Editing a nanobody against a bacterial AraC family transcriptional regulator

The target, possibly a single domain of the regulator: MRLELLAALDAPRRSAGLLTVTEVLALADAGNVVYDPFSVLISRHLKLGEGNVIYPCVTLTCAPTAELRLGNRNVLHTGTLLAAETGAILVGDGNQFGEGGFTAKANRPGARITLGDGGRYLGGASVFGECSLGSGSQLLGAITVDNCKLAGGAPFSDADPDARAAVLKGSGTARGLVLEVGQVILGNGVFRAEDVKPQAFYHPKVKS

The starting binder, a 112-residue nanobody: EVQLVESGGGLVQAGGSLRLSCVASGITIEFHPMAWYRQPPGNERDWVATIAGFILLYADSVKGRFTVSRDNAKNTLYLQMNSLEPEDTATYYCWDHDDGIWGQGTLVTVSS

A model of the two together, with the target as the first chain:
């Protein structure tokens, strides 16, 4: 690639406070894998850990007065967008984002989105406002999640469905919900607190 | 021509601290990913820390003890080394990721 062409590609990145292509490549020193550094947009002002896997067309942006932190060994599939504009997005370790898309935006006063460890947030889910998604929690489908709290717990593969972290599955809108360990809503449209069920309802324990 | 000049090495007792400096010329380090490496006596060169933008990355062996930083006005990269251990004894090099250029190195010896 000609040096003039690379400089022209880097100019809008620098102007927008993003890492240059070579700065994205340097993330590999800590074992981060970026399959296509030309397609990712990563702010210069964020905290990033190690061993993360970043697919093409991932956007990780952080305004100077906001906070974006991404820990270790997360997998960010194509179309994942994490944007901390006026608040905070704090992500732990070992999460999977974005098979089918995922969006988190901290873009209004008081916005604070926390995700623990080992969660799965897939299928075009989006998260706004003040949210706490505990370790092992799941968002499965095109669900707009606003001011919700999902309890952390055991991973989805745990043999005891009552011990598993909270889950929202389906499509639609979830606002102001609080789900405890072992709970799930399988929803279509407006997700409501009265629709909460034990996960054992859908994944019964072994029969007699 | 890109040149990197390390300094600040020396003899220090275990538990002590040192700050290494790497003065760059021929580049503006603000937009160049920079790294520190070290070569223990008789061993291969090992990665220590990287700075890209304001993202800081560290090898497991130095986390919590070492801090990489830069001063863009002085075009200088730093490595603050605290709680030094004898196994930190090495020649320390700064490295320009874009140009693949090493400095001459600065020796750090940590005595017990």
């Amino acid at each position: 690639m000609r040096l003039e062409l690379l400089a022209a590609l880097d100019a809008p990145r620098r102007s927008a406070g993003l890492l240059t292509v070579t700065e994205v490549l340097a993330l590999a020193d800590a074992g981060n894998v970026v399959y296509d550094p030309f397609s990712v947009l990563i702010s210069r002002h964020l905290k990033l850990g190690e061993g993360n896997v970043i697919y093409p067309c991932v956007t990780l942006t952080c305004a100077p007065t906001a906070e974006l932190r991404l820990g270790n060994r997360n997998v960010l599939h194509t179309g994942t967008l994490l944007a901390a504009e006026t608040g905070a997005i704090l992500v732990g370790d070992g999460n999977q984002f974005g098979e089918g898309g995922f969006t988190a935006k901290a873009n209004r006063p008081g916005a604070r989105i926390t995700l623990g460890d080992g969660g799965r947030y897939l299928g075009g889910a989006s998260v706004f406002g003040e949210c706490s998604l505990g370790s092992g929690s799941q968002l499965l489908g095109a669900i707009t999640v606003d001011n919700c709290k999902l309890a952390g717990g055991a991973p989805f593969s745990d043999a005891d469905p009552d011990a598993r972290a909270a889950v929202l599955k389906g499509s639609g809108t979830a606002r102001g919900l609080v789900l405890e360990v072992g709970q799930v809503i399988l929803g279509n449209g407006v997700f409501r607190a009265e629709d909460v069920k034990p996960q054992a309802f859908y994944h019964p324990k072994v029969k007699s | 021509e890109v040149q990197l000049v390390e300094s600040g090495g020396g003899l220090v007792q275990a538990g002590g601290s040192l700050r290494l400096s790497c003065v760059a010329s021929g580049i503006t380090i603000e937009f160049h990913p920079m790294a520190w490496y070290r070569q223990p006596p008789g061993n291969e060169r090992d990665w220590v820390a990287t700075i890209a933008g304001f993202i800081l990355l560290y090898a497991d062996s130095v986390k919590g003890r070492f801090t990489v930083s830069r001063d863009n006005a002085k075009n200088t990269l730093y490595l603050q080394m605290n709680s030094l251990e004898p196994e930190d004894t090495a020649t320390y090099y700064c490295w320009d990721h874009d140009d693949g250029i090493w400095g001459q190195g600065t020796l750090v010896t940590v005595s017990s």

The site combines helical target residues R14, T22, E23, A26, L27, D29 and A30 with loop residues that include R44, L46, L48 and E50. Numbering runs sequentially along each chain, with no antibody scheme, and all edits are in the binder. Every structure and binding effect here comes from computer prediction, not from a laboratory test.

Round 1 combines F31K in CDR1 with G53E in CDR2. F31 rests against target R14 and R44, and the G53 backbone hydrogen-bonds to target E23. Predicted affinity drops sharply, and no reliable binding pose emerges. Each edit puts a charge near a like charge, so either could be responsible.

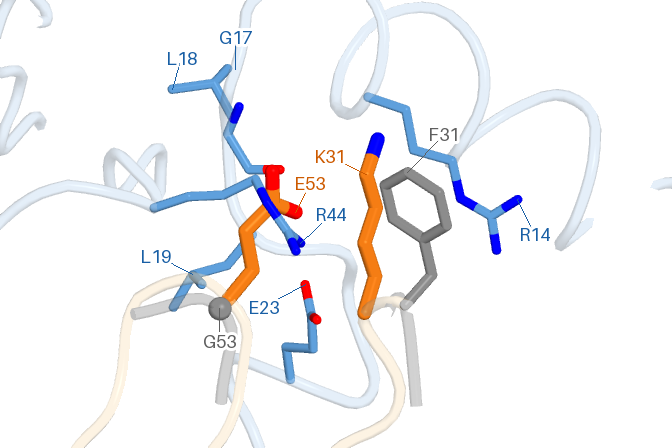
F31K and G53E are overlaid on the earlier pose near R14, E23 and R44, with old side chains gray, new ones orange and target residues blue. These views use one predicted model apiece and draw its polar contacts as dashes; the text counts only contacts that most of the models share.

Round 2 tries F31W alone, enlarging the ring that lies against those target arginines. The edit is predicted to be highly detrimental to binding. The complex becomes uncertain, suggesting that this spot cannot accommodate an indole, aromatic though it is.

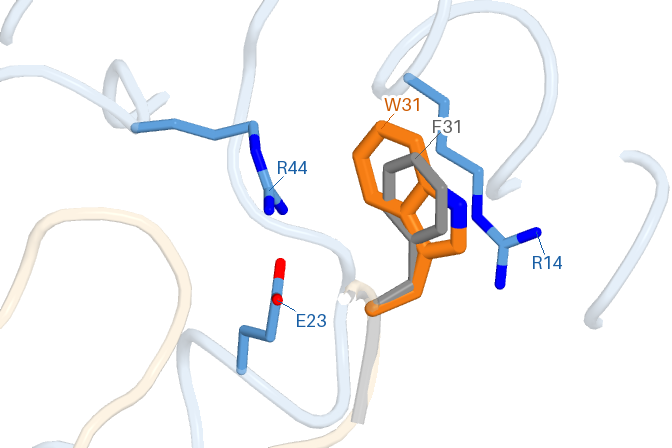
F31W is overlaid on the earlier pose beside target R14, E23 and R44.

Round 3 makes A52W in CDR2, where the alanine touches target E23. The target is expected to find this variant a much looser partner. No dependable pose remains, probably because tryptophan needs far more room than the helix leaves.

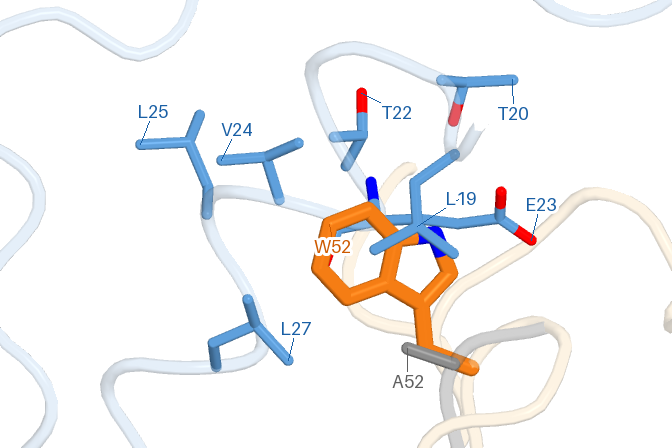
A52W is overlaid on the earlier pose near target T22, E23 and L27.

Round 4 pairs Y58N in CDR2 with H97R in CDR3. Y58 only grazes target E50, while H97 contacts target A26 and hydrogen-bonds to D29. The pair is a predicted gain for binding and becomes the running best. N58 stays peripheral, and R97 keeps the A26 contact while forming a salt bridge with D29. That charge pairing is a plausible contributor, but neither edit is tested alone.

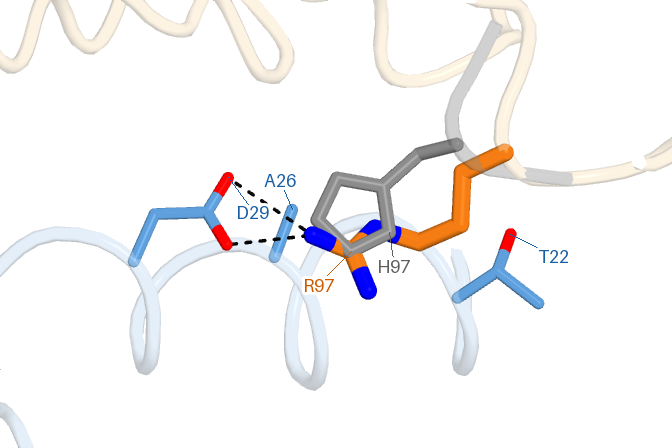
H97R is shown with target T22, A26 and D29.

Round 5 brings P33F in CDR1 together with R97S. P33 sits against target T22, E23 and A26, and R97 pairs with D29. Swapped into the running best, these changes severely impair modelled binding and leave the pose unresolved. Phenylalanine may crowd the helix and serine may fall short of D29, but their effects cannot be separated.

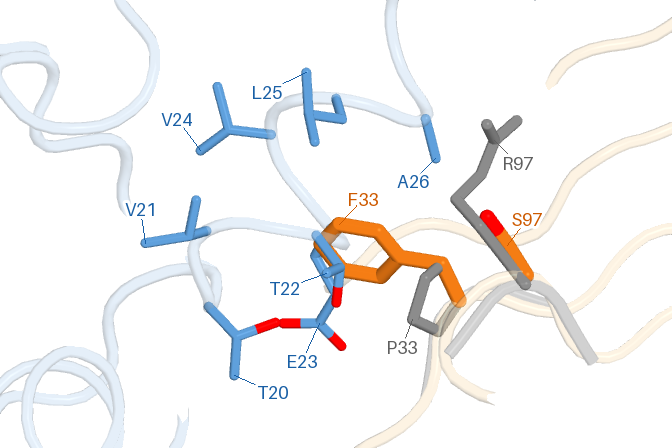
P33F and R97S are overlaid on the earlier pose along target residues T20 to A26.

Round 6 combines G53E and R97Y, changing the residues that bond to target E23 and D29, respectively. Predicted affinity falls steeply. With no trustworthy pose to inspect, an acid beside E23 and the loss of the salt bridge are both candidate causes.

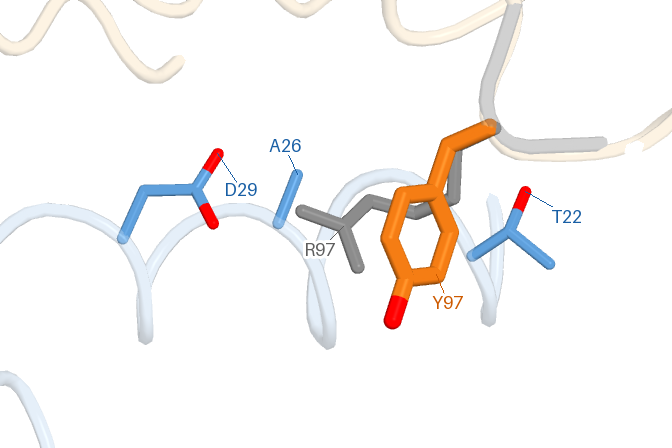
R97Y is overlaid on the earlier pose with target T22, A26 and D29.

Round 7 takes R97Y alone, replacing the arginine that meets target A26 and D29. It is predicted to be roughly neutral, and the running best keeps R97. Tyrosine lies against both residues and hydrogen-bonds to D29, so a positive charge seems dispensable here. This points to G53E as the main problem in round 6.

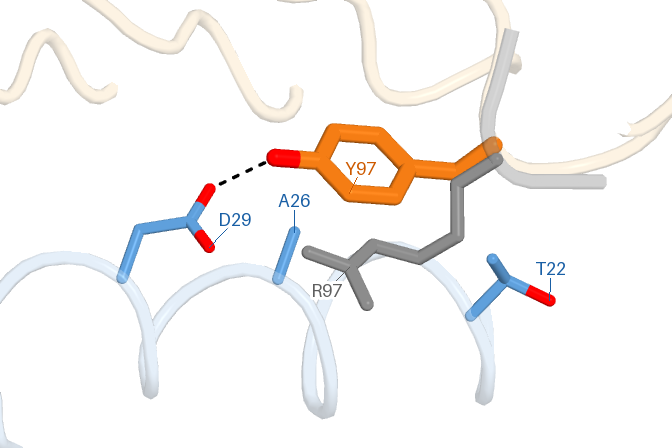
R97Y is shown beside target T22, A26 and D29.

Round 8 makes F54G in CDR2. F54 leans on target R44 and H45 and forms a backbone-to-backbone hydrogen bond with R44. The target is expected to find the variant a tighter partner, and F54G joins the running best. The ring contacts vanish, but the hydrogen bond stays. Lost contacts do not explain a gain; glycine may let the loop adopt a less strained shape.

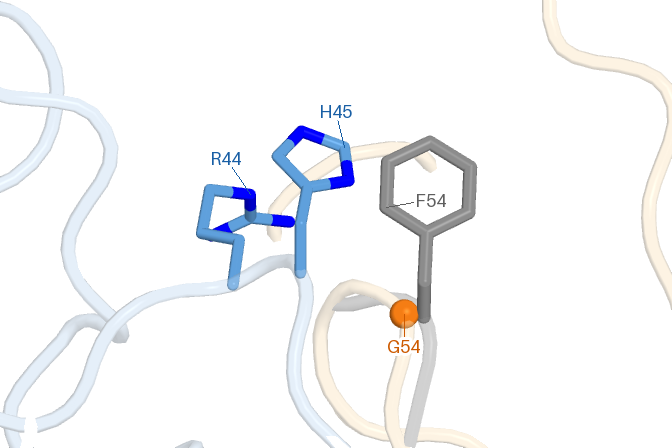
F54G is shown with target R44 and H45.

Round 9 tries P33D with A52Y, at positions that both touch target E23. The combination is a large predicted loss, with no credible placement of the binder. Aspartate could repel E23, and tyrosine could crowd the helix, as tryptophan seemed to.

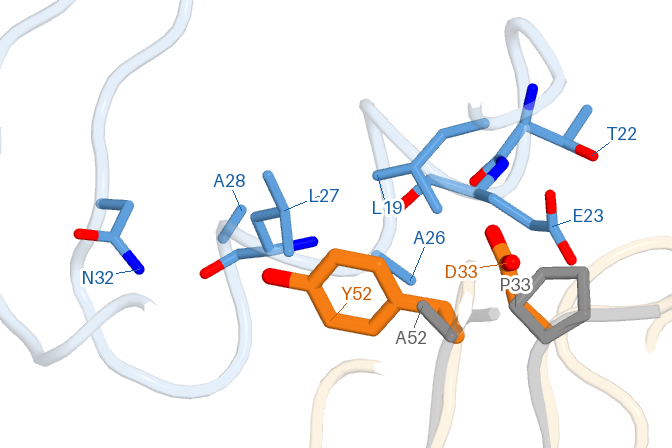
P33D and A52Y are overlaid on the earlier pose near target T22, E23, A26 and L27.

Round 10 makes G54V, at the glycine whose backbone bonds to target R44. The change greatly weakens modelled binding. The hydrogen bond survives and valine adds contact with target H45, so the contacts do not account for the result. Unlike glycine or phenylalanine, valine branches right beside the backbone, which may suit this loop poorly.

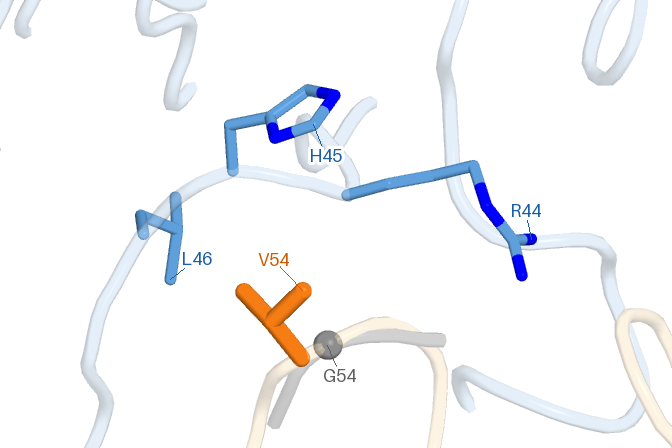
G54V is shown with target R44, H45 and L46.

Round 11 pairs F31L with G53S, replacing the ring against target R14 and R44 and the glycine bonded to E23. Predicted affinity goes far down, and the binding mode is uncertain. Leucine lacks a flat face for the arginines, and even serine may crowd position 53, though neither edit is isolated.

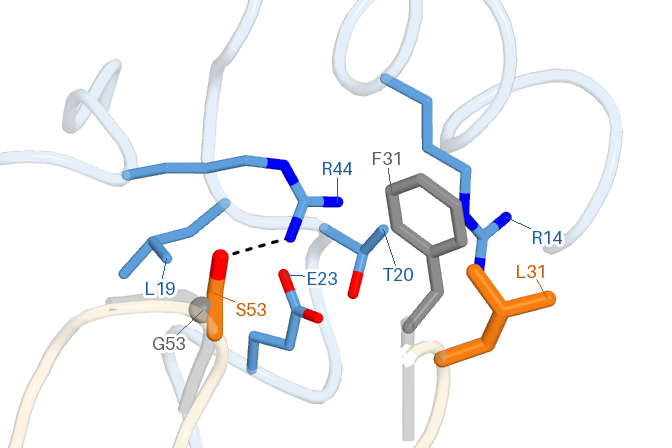
F31L and G53S are shown near target R14, L19, E23 and R44.

Round 12 combines T50A and A52M in CDR2. T50 touches and hydrogen-bonds to target D29, and A52 meets E23. Together they are predicted to be very harmful, and no convincing pose results. Losing the threonine hydroxyl, adding bulk at 52, or both could explain it.

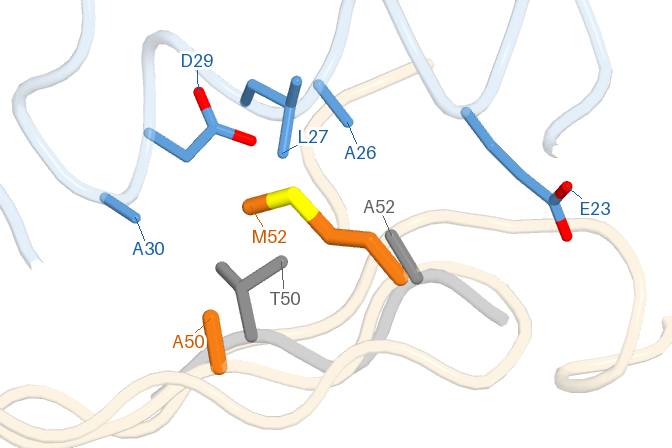
T50A and A52M are shown with target E23, A26, L27 and D29.

Round 13 makes N58G, where the asparagine just brushes target E50. The target is expected to find this an essentially unchanged partner, and N58 stays. Glycine is equally marginal to the interface, which probably explains the indifference.

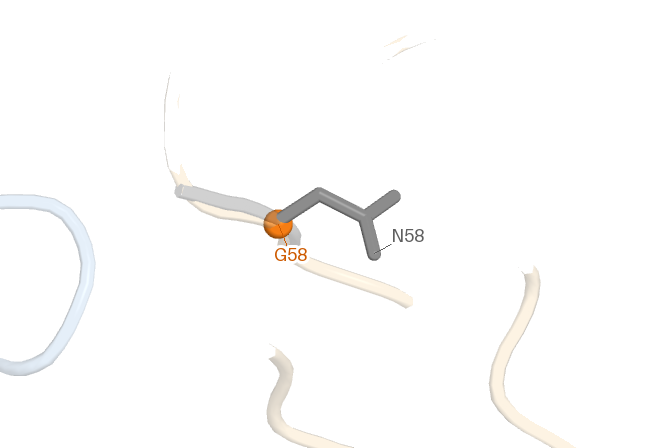
N58G is shown with no target residue near enough to draw.

Round 14 tries G53K alone, again at the backbone contact with target E23. It is a major predicted loss for binding, with no reliable pose. Lysine might complement E23, yet acidic, basic and small polar replacements all appear in much weaker designs. The likely requirement is glycine's small size or backbone freedom.

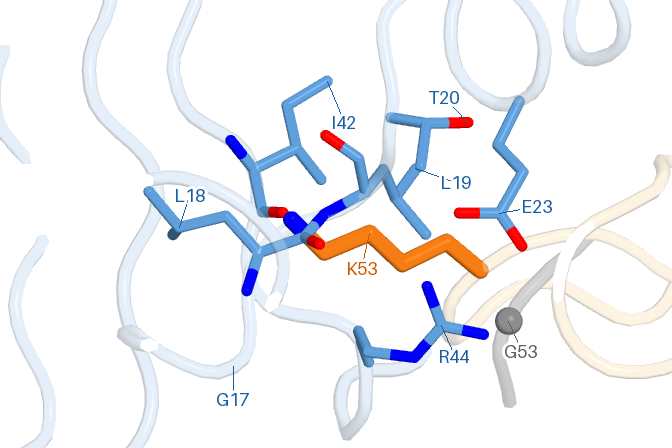
G53K is overlaid on the earlier pose among target L19, E23, I42 and R44.

Round 15 makes P33A, trimming the proline against target T22, E23 and A26. The change boosts modelled binding and is carried forward. A33 keeps T22 and E23 but loses A26. Binder R97 now also touches T22, while binder D98 loses its hydrogen bond to that residue. A smaller side chain may let the loops settle better, although the contacts alone do not establish this.

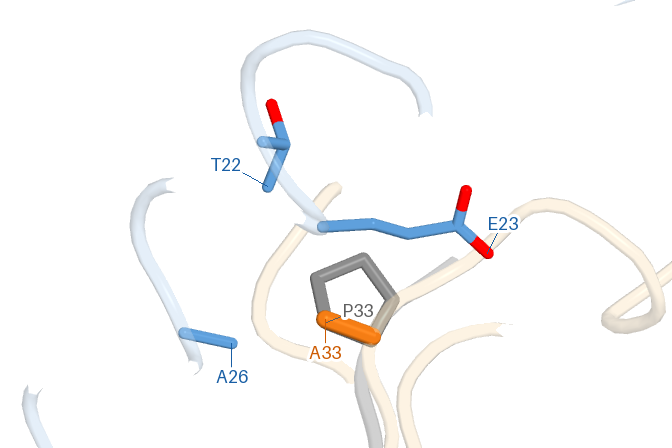
P33A is shown with target T22, E23 and A26.

The overall best carries P33A, F54G, Y58N and H97R. Its interface is confidently modelled, and it is predicted to bind far better than the start.

Its sequence: EVQLVESGGGLVQAGGSLRLSCVASGITIEFHAMAWYRQPPGNERDWVATIAGGILLNADSVKGRFTVSRDNAKNTLYLQMNSLEPEDTATYYCWDRDDGIWGQGTLVTVSS

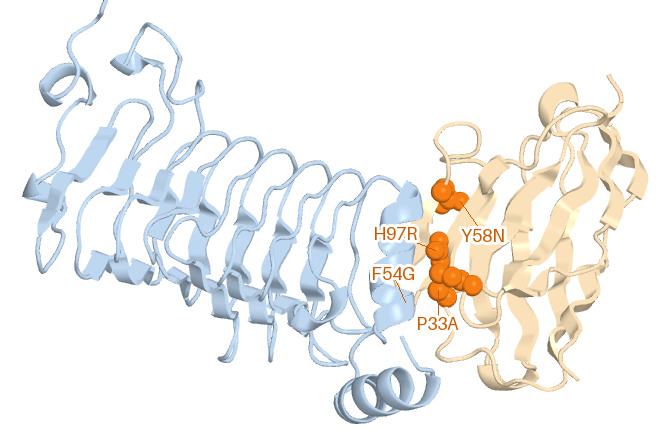
The final complex shows the target in pale blue, the binder in pale orange and the side chains changed from the start as orange spheres.

For this target, the predictions favor small binder residues against the helix, with alanine at 33 and 52 and glycine at 53. They favor glycine at 54, bonded through its backbone to target R44, and phenylalanine at 31 against target R14 and R44. Position 97 suits a long side chain that can bond to target D29, with arginine and tyrosine about equal. Position 58 accepts asparagine or glycine.

Binder T50 also bonds to target D29 and is worth keeping, though it is never changed alone. Binder W47, I55 and L57 cover a largely nonpolar patch including target L27, A30, L46 and L48, and binder K63 pairs with target E50, but these positions are untested. The predictions argue against tryptophan at 31, bulk at 52, a side chain at 53 and valine at 54. Evidence against large or acidic residues at 33 comes only from paired edits.